# Binding the helical face of a Fic/DOC protein

The target is a Fic/DOC family protein from Lactobacillus acidophilus. Its binding site is a largely helical face bordered by strands and loops, and the binder is a 67-residue helical minibinder.

Target sequence: MSDWIQETLYDNGTLINKLEIRDAQKLAEKEFEITAQRQLFLLKQRIVVKDISVFAKINEFLFMPLYDWAGKYRHGNFYKGNTTFLDCDRFNYAEEDINHVLALQRKENKLLAEDYAQLMDLLNYMHPFREGNGRSIRLFLQCYAANHGQCIIYPLTNDSLIQALTNADISKIAKLIQVENAV

Starting binder: MIDKLAKAMLKAIESGNPESISEVFELVKSKDIKEILEALEKVKKQLKPENINAFYVFENVLLEAKK

Computed backbone of the complex, before any changes:
Amino acid sequence: MSDWIQETLYDNGTLINKLEIRDAQKLAEKEFEITAQRQLFLLKQRIVVKDISVFAKINEFLFMPLYDWAGKYRHGNFYKGNTTFLDCDRFNYAEEDINHVLALQRKENKLLAEDYAQLMDLLNYMHPFREGNGRSIRLFLQCYAANHGQCIIYPLTNDSLIQALTNADISKIAKLIQVENAV
Amino acid sequence: MIDKLAKAMLKAIESGNPESISEVFELVKSKDIKEILEALEKVKKQLKPENINAFYVFENVLLEAKK
């Protein structure tokens, strides 16, 4: 376990948090409830996904009641076999690529499942936050879909989607998510 | 016919109220995934179109919580 990861943990492996909860199960229960409230709040604000900066703002909003790292890009890499994620020194390149995709897609009235799958692949590879990358990605894309009058239906179980993301299989990701009109 | 869980879910999705969301989390502690999905299906039949994005986000949240 890398030093930057260890600095976020109590001695027992539970995430250091603003509520000073030392029991991992109790923390997980509180975290899910708080982030559920904040996800629903964000969706009702009708936020506009103008560029990649919204991604960090989403993670910050969801997790700031609990963690000092909320919304901050990591300054180290995921060391323990997590080398498939972007090198922390290359976040600027990922941001440029994602902003380019977003700028092109903004010209479209409606997007395809493959369009969302492409973004999901890019965001998943970027993986910039200590935790909550999955939830932040899904909410980012749901807000973005709402901007296009659409909604995304994610699969009920994540196993196949996680495997497709690990393999960077955009075609499979696109087949696993569904896009419907939100009106 | 909407049961107690489905009614609580609908209220939470429509309001975004922290107390309503907490009620759903308490109710689902004693439910398995099948029961949660059945309640969500009843909610979907009663759902106003403006809440469809919130519905799917809440569905994912509840399923994540049960893992």
């Amino acid at each position: 376990m890398s030093d930057w990861i260890q600095e976020t943990l109590y001695d027992n492996g539970t995430l250091i948090n603003k509520l000073e909860i030392r029991d991992a199960q109790k923390l997980a229960e509180k975290e899910f409830e708080i982030t559920a409230q904040r996800q629903l709040f964000l969706l009702k604000q009708r936020i506009v996904v103008k560029d990649i900066s919204v991604f960090a703002k989403i993670n910050e909003f969801l997790f700031m009641p609990l963690y000092d790292w909320a919304g901050k890009y990591r300054h180290g890499n995921f060391y323990k076999g997590n080398t498939t994620f972007l090198d922390c020194d290359r976040f600027n390149y990922a941001e440029e690529d994602i902003n380019h995709v977003l700028a092109l897609q903004r010209k479209e009235n409606k997007l395809l499942a493959e369009d969302y799958a492409q973004l999901m692949d890019l965001l998943n590879y970027m993986h910039p936050f200590r935790e909550g990358n999955g939830r932040s990605i899904r909410l980012f894309l749901q807000c973005y879909a709402a901007n296009h009058g659409q909604c995304i239906i994610y699969p009920l179980t994540n196993d196949s989607l996680i495997q497709a993301l690990t393999n960077a299989d955009i075609s499979k990701i696109a087949k696993l998510i569904q896009v419907e009109n939100a009106v | 016919m909407i049961d107690k869980l489905a009614k609580a879910m609908l209220k939470a999705i429509e309001s975004g109220n922290p107390e309503s969301i907490s009620e759903v989390f308490e109710l689902v502690k004693s439910k398995d995934i099948k029961e949660i999905l059945e309640a969500l299906e009843k909610v979907k039949k009663q759902l106003k179109p403006e809440n469809i994005n919130a519905f799917y986000v809440f569905e994912n949240v509840l399923l994540e919580a049960k893992k």

At the start, binder helix 2 lies against target F32, E33, A36, Q37 and L40, while helix 4 spans a surface including L40, L43, Q142, C151 and L156. The end of helix 1 hydrogen-bonds to target K44. All structures and outcomes here are computed, not measured. Each trial changes the running best, initially the starting design, and mutated positions always belong to the binder.

## Around target L40

Trial 1. Should A to S at position 12 be considered a predicted gain-of-binding variant?

Result: Yes, it is predicted to gain binding and becomes the running best. This helix 1 residue only grazes target L40 before and after acquiring a hydroxyl, so the contacts do not explain the gain.

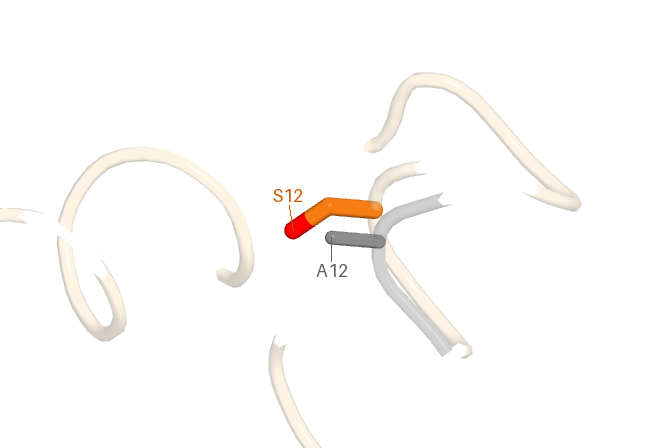
A to S at position 12, with no target residue near enough to draw; close-ups show old side chains in gray, new ones in orange and target residues in blue. In every panel, a dashed line is a polar contact in that particular model; the text goes by what most predictions agree on, which may be fewer bonds.

Trial 2. Do G to T at position 16 and V to Q at position 61 give better predicted affinity than the running best has?

Result: Yes, better predicted affinity, and both are carried forward. Loop residue G16 had no stable contact, whereas T16 packs against target L40, F41 and K44 and makes a backbone hydrogen bond to Q37. In helix 4, Q61 keeps valine's contact with target A36, hydrogen-bonds to its backbone and reaches L40. Both combine packing with polar contact, and either could drive the gain.

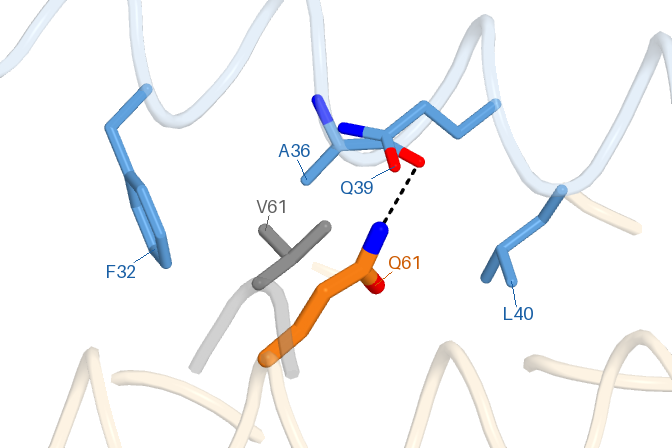
V to Q at position 61, with target F32, A36, Q39 and L40.

## Helix 2 and its neighbors

Trial 3. Is a variant with I to M at position 21, N to D at position 51 and E to A at position 64 expected to outperform the running best?

Result: No, it is predicted to underperform badly. M21 adds target A36 to isoleucine's Q37 and L40 contacts, and loop residue D51 replaces a hydrogen bond to target K44 with a salt bridge. However, A64 no longer reaches target F32, and binder Q61 loses its hydrogen bond. These losses may outweigh the additions.

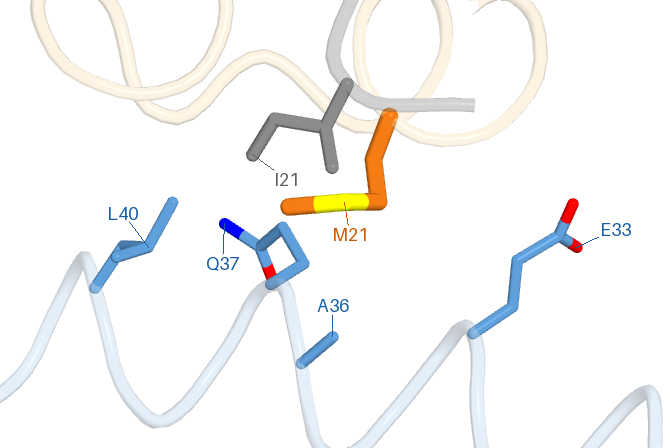
I to M at position 21, with target E33, A36, Q37 and L40.

Trial 4. Is predicted binding impaired by I to V at position 21, I to V at position 36 and N to S at position 53?

Result: Yes, severely. The shorter V21 keeps target Q37 but loses L40. S53 barely reaches the pocket where asparagine hydrogen-bonded to target Q142 and the Q150 backbone. Position 36, in helix 3, makes no stable target contact either way. Binder T16 also loses much of its grip, and no single cause is isolated.

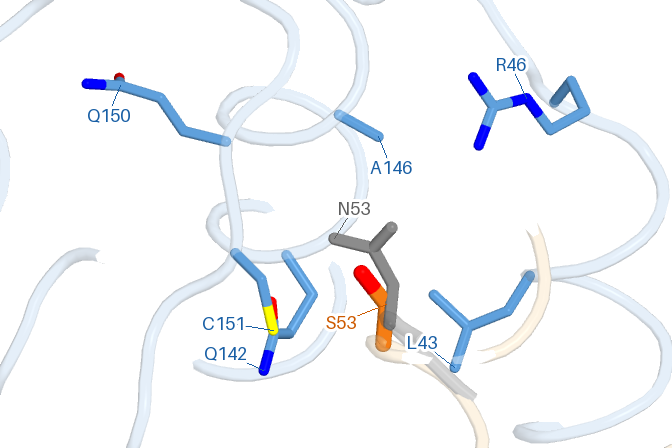
N to S at position 53, with target L43, R46, Q142, A146, Q150 and C151.

Trial 5. Do E to A at position 14 and S to D at position 22 make a predicted gain-of-binding variant?

Result: No, the predicted loss is large. A14 lacks the backbone hydrogen bond that E14 made to target K44. D22 hydrogen-bonds to target Q37 but puts a negative charge beside E33, which serine only brushed. Repulsion is a plausible contributor, and binder T16 again loses contacts.

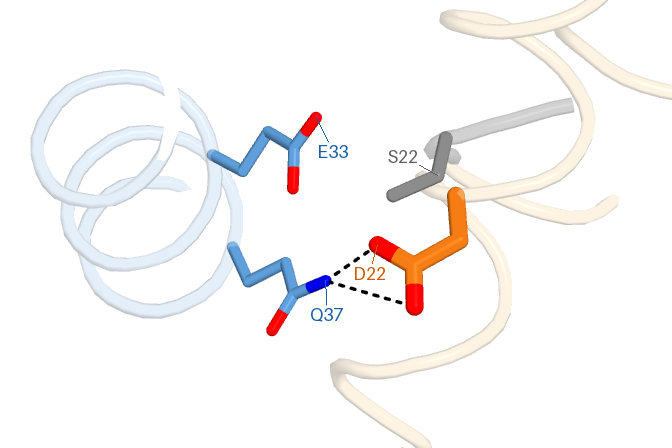
S to D at position 22, with target E33 and Q37.

## Along helix 4

Trial 6. Do F to L at position 58, Q to N at position 61 and A to I at position 65 improve predicted affinity over the running best?

Result: No, predicted affinity is poorer. L58 barely meets target L40, where phenylalanine packed. The shorter N61 still touches target A36 but trades the backbone hydrogen bond for one to Q39 and loses L40. Despite its bulk, I65 loses alanine's contact with target F32.

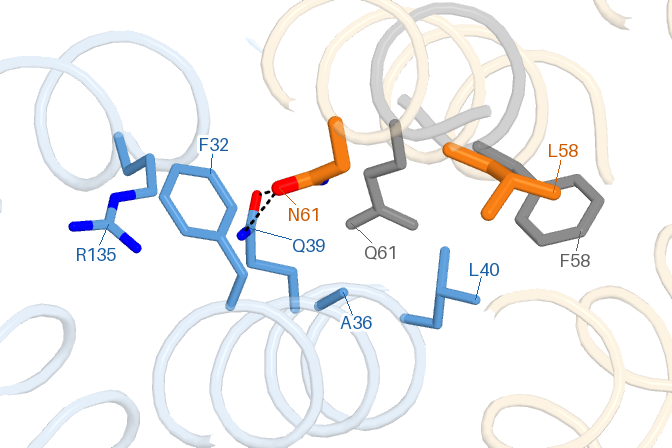
Q to N at position 61 and F to L at position 58, with target F32, A36, Q39, L40 and R135.

Trial 7. Is I to L at position 52 expected to outperform the running best?

Result: No, it is predicted to underperform. Both isomers pack against target C151, but neighboring binder N53 loses its contacts with target Q142 and A146. The different branching may shift the start of helix 4.

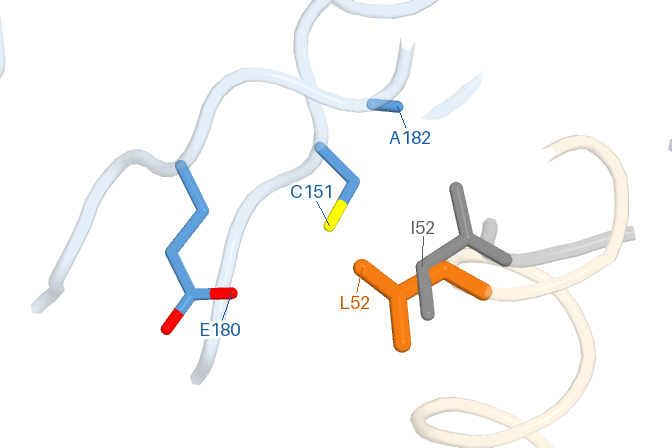
I to L at position 52, with target C151, E180 and A182.

Trial 8. Is predicted binding impaired by F to L at position 58 alone?

Result: Yes, impaired. Leucine still packs against target L40, but binder T16 loses its hold on target Q37 and L40, and binder P18 leaves Q37. The larger aromatic ring may help seat that part of the binder.

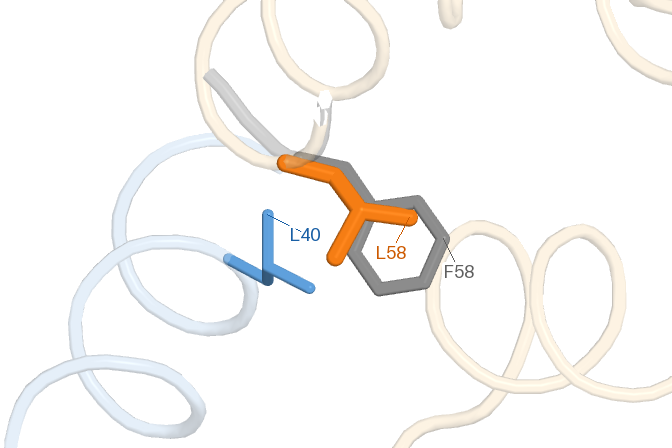
F to L at position 58, with target L40.

Trial 9. Should F to L at position 58 with N to E at position 60 count as a predicted gain in binding?

Result: No, the pair is predicted to lose binding. N60 only skimmed the target's Y154 to L156 loop, while E60 packs against Y154 and forms a salt bridge with R138. L58 still meets target L40, but binder T16 again loses contacts. The new charge pair does not rescue the leucine variant.

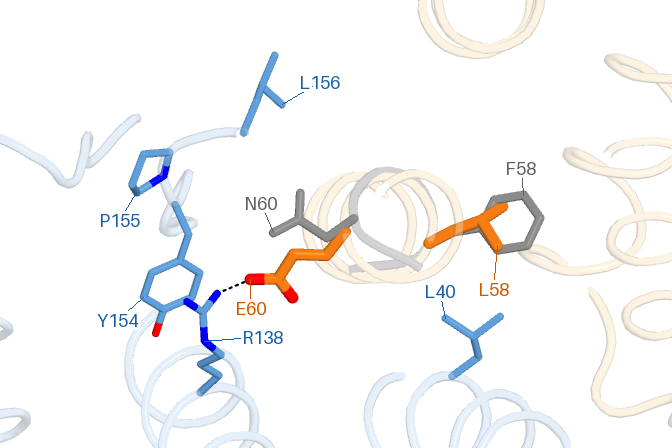
N to E at position 60 and F to L at position 58, with target L40, R138, Y154, P155 and L156.

Trial 10. Does E to Q at position 64 give better predicted affinity than the running best has?

Result: No, far poorer predicted affinity. Glutamate packed against target F32, whereas the similarly sized, neutral glutamine only grazes N158. Binder I21 and V57 also lose target L40, and T16 loses its hydrogen bond, suggesting a wider shift in fit.

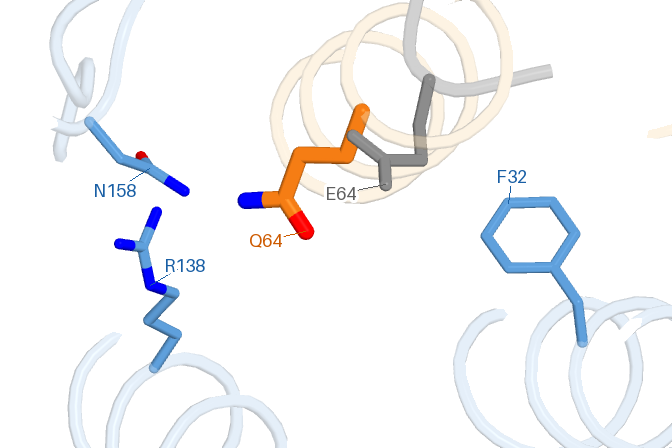
E to Q at position 64, with target F32, R138 and N158.

Trial 11. Is a variant with N to T at position 17, A to I at position 54 and E to R at position 59 expected to outperform the running best?

Result: Yes, it is predicted to outperform it, and all three are carried forward. Alanine touched only target L43, while I54 spans L40, L43 and K44, a good match for a larger hydrophobic side chain. R59 packs against target L156 as glutamate did, and loop residue T17, unlike asparagine, brushes Q37. I54 is the likeliest contributor but is not tested alone. The gain comes despite binder N53 losing its hydrogen bond to target Q142.

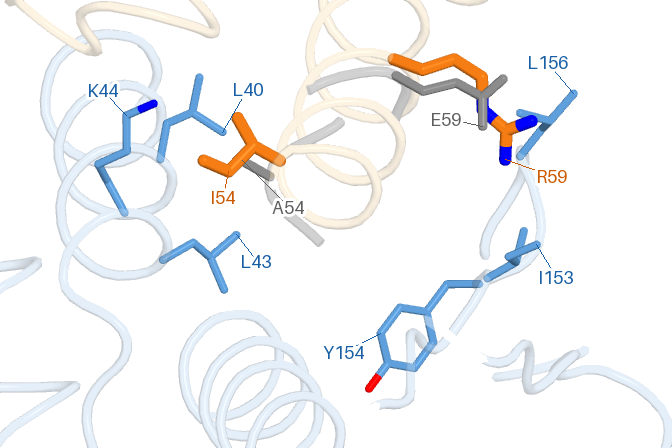
A to I at position 54 and E to R at position 59, with target L40, L43, K44, I153, Y154 and L156.

Trial 12. Is predicted binding impaired by E to Y at position 50, N to Y at position 60 and Q to Y at position 61?

Result: Yes, severely. Loop position 50 keeps its backbone hydrogen bond to target R46. N60, which by now hydrogen-bonds to the target backbone at Y154 and P155, gives way to a tyrosine bonded to N158. Y61 leaves target A36 for F32, Q39 and R135. The bulky rings find partners, but perhaps cannot make up for the amides' bonds to the backbone.

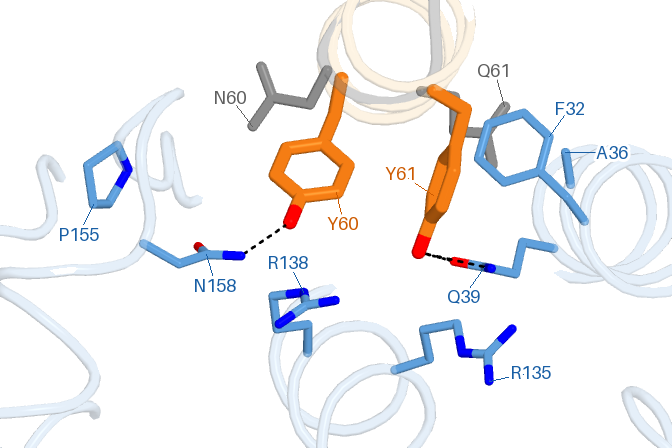
Q to Y at position 61 and N to Y at position 60, with target F32, A36, Q39, R135, R138, P155 and N158.

## Near target Q37, Q142 and C151

Trial 13. Do P to M at position 18 and S to L at position 22 make a predicted gain-of-binding variant?

Result: No, the predicted effect is neutral, and the running best stays. In helix 2, M18 extends proline's contact with target Q37 to E33 and I34. L22 packs against E33 in place of serine's hydrogen bond. Extra nonpolar contact may be worth little on this fairly polar edge.

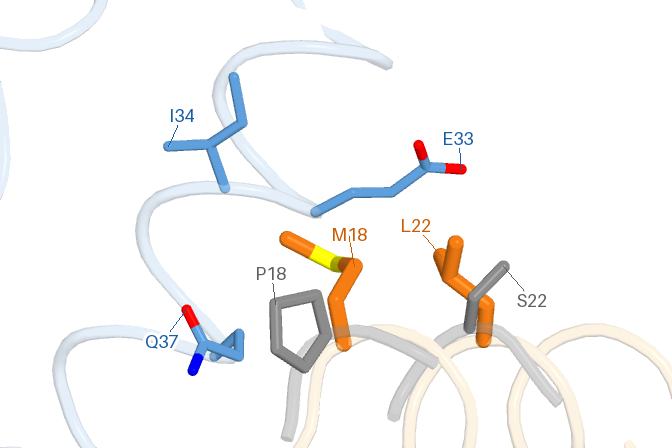
P to M at position 18 and S to L at position 22, with target E33, I34 and Q37.

Trial 14. Do P to M at position 18, N to A at position 53 and E to Q at position 64 improve predicted affinity?

Result: No, predicted affinity is about equal, and none is kept. M18 again reaches target E33 and I34, while A53 keeps Q142 but loses C151. Unlike in trial 10, Q64 stays against target F32, so that contact may matter more than the charge.

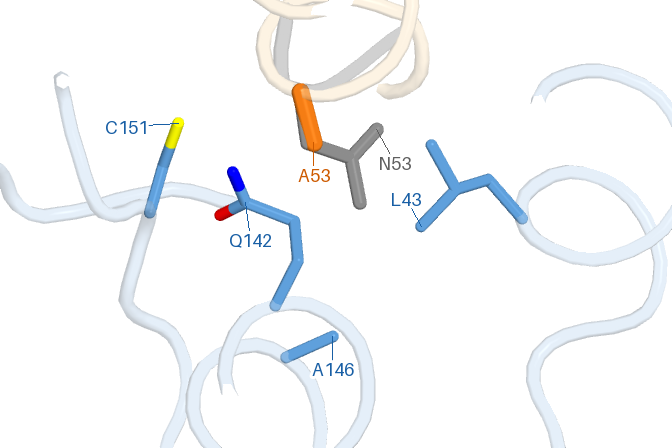
N to A at position 53, with target L43, Q142, A146 and C151.

Trial 15. Is a variant with P to M at position 18, E to K at position 23 and I to L at position 52 expected to outperform the running best?

Result: No, predicted performance is on par, and the running best stays. M18 adds target I34, position 23 makes no stable target contact with either charge, and L52 keeps target C151 but loses A182. Leucine's earlier cost may depend on context or be offset here.

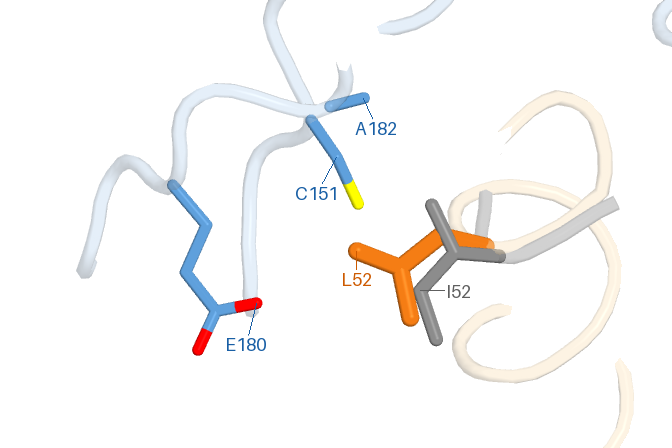
I to L at position 52, with target C151, E180 and A182.

Trial 16. Is predicted binding impaired by V to T at position 57?

Result: No, predicted binding is preserved, though the change is not kept. Threonine packs against target L40 and L43 as valine does, suggesting that their shared branched shape suffices.

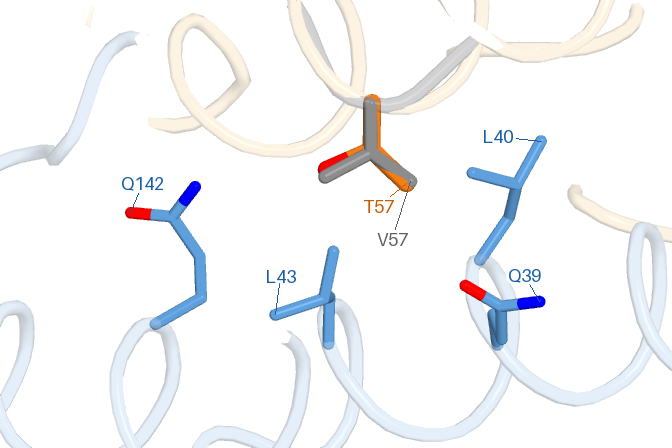
V to T at position 57, with target Q39, L40, L43 and Q142.

## The overall interface

The overall best is the trial 11 design, carrying S12, T16, T17, I54, R59 and Q61. It is predicted to bind far better than the start, with a confidently modelled interface.

Final binder: MIDKLAKAMLKSIESTTPESISEVFELVKSKDIKEILEALEKVKKQLKPENINIFYVFRNQLLEAKK

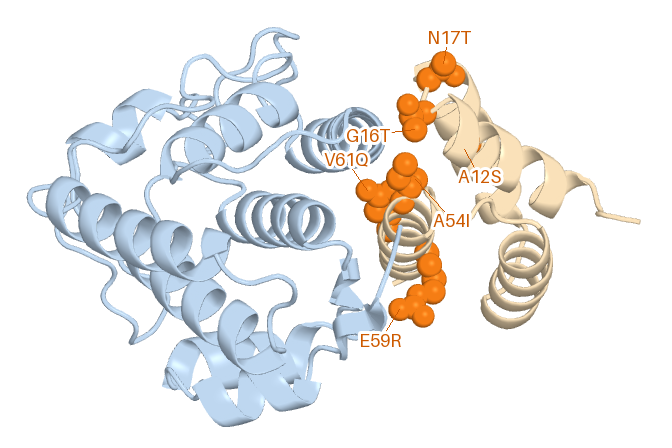
The final complex, with the target pale blue, the binder pale orange and side chains that differ from the start as orange spheres.

The predictions favor close packing over target L40, L43 and K44. On the binder, that means threonine at loop position 16, a larger hydrophobic residue such as isoleucine at 54, valine or threonine at 57, and phenylalanine rather than leucine at 58. Around this core, they favor the amides N60 and Q61 bonding to the target backbone, a residue at 64 that stays against target F32, and isoleucine as the safer choice at 52.

Changes that loosen binder T16 are best avoided. An acid at 22 beside target E33 and tyrosines at 60 and 61 also look unfavorable, though they are tested only in combinations. Neither the variants with new salt bridges nor those with extra packing from positions 18 and 22 improve predicted binding.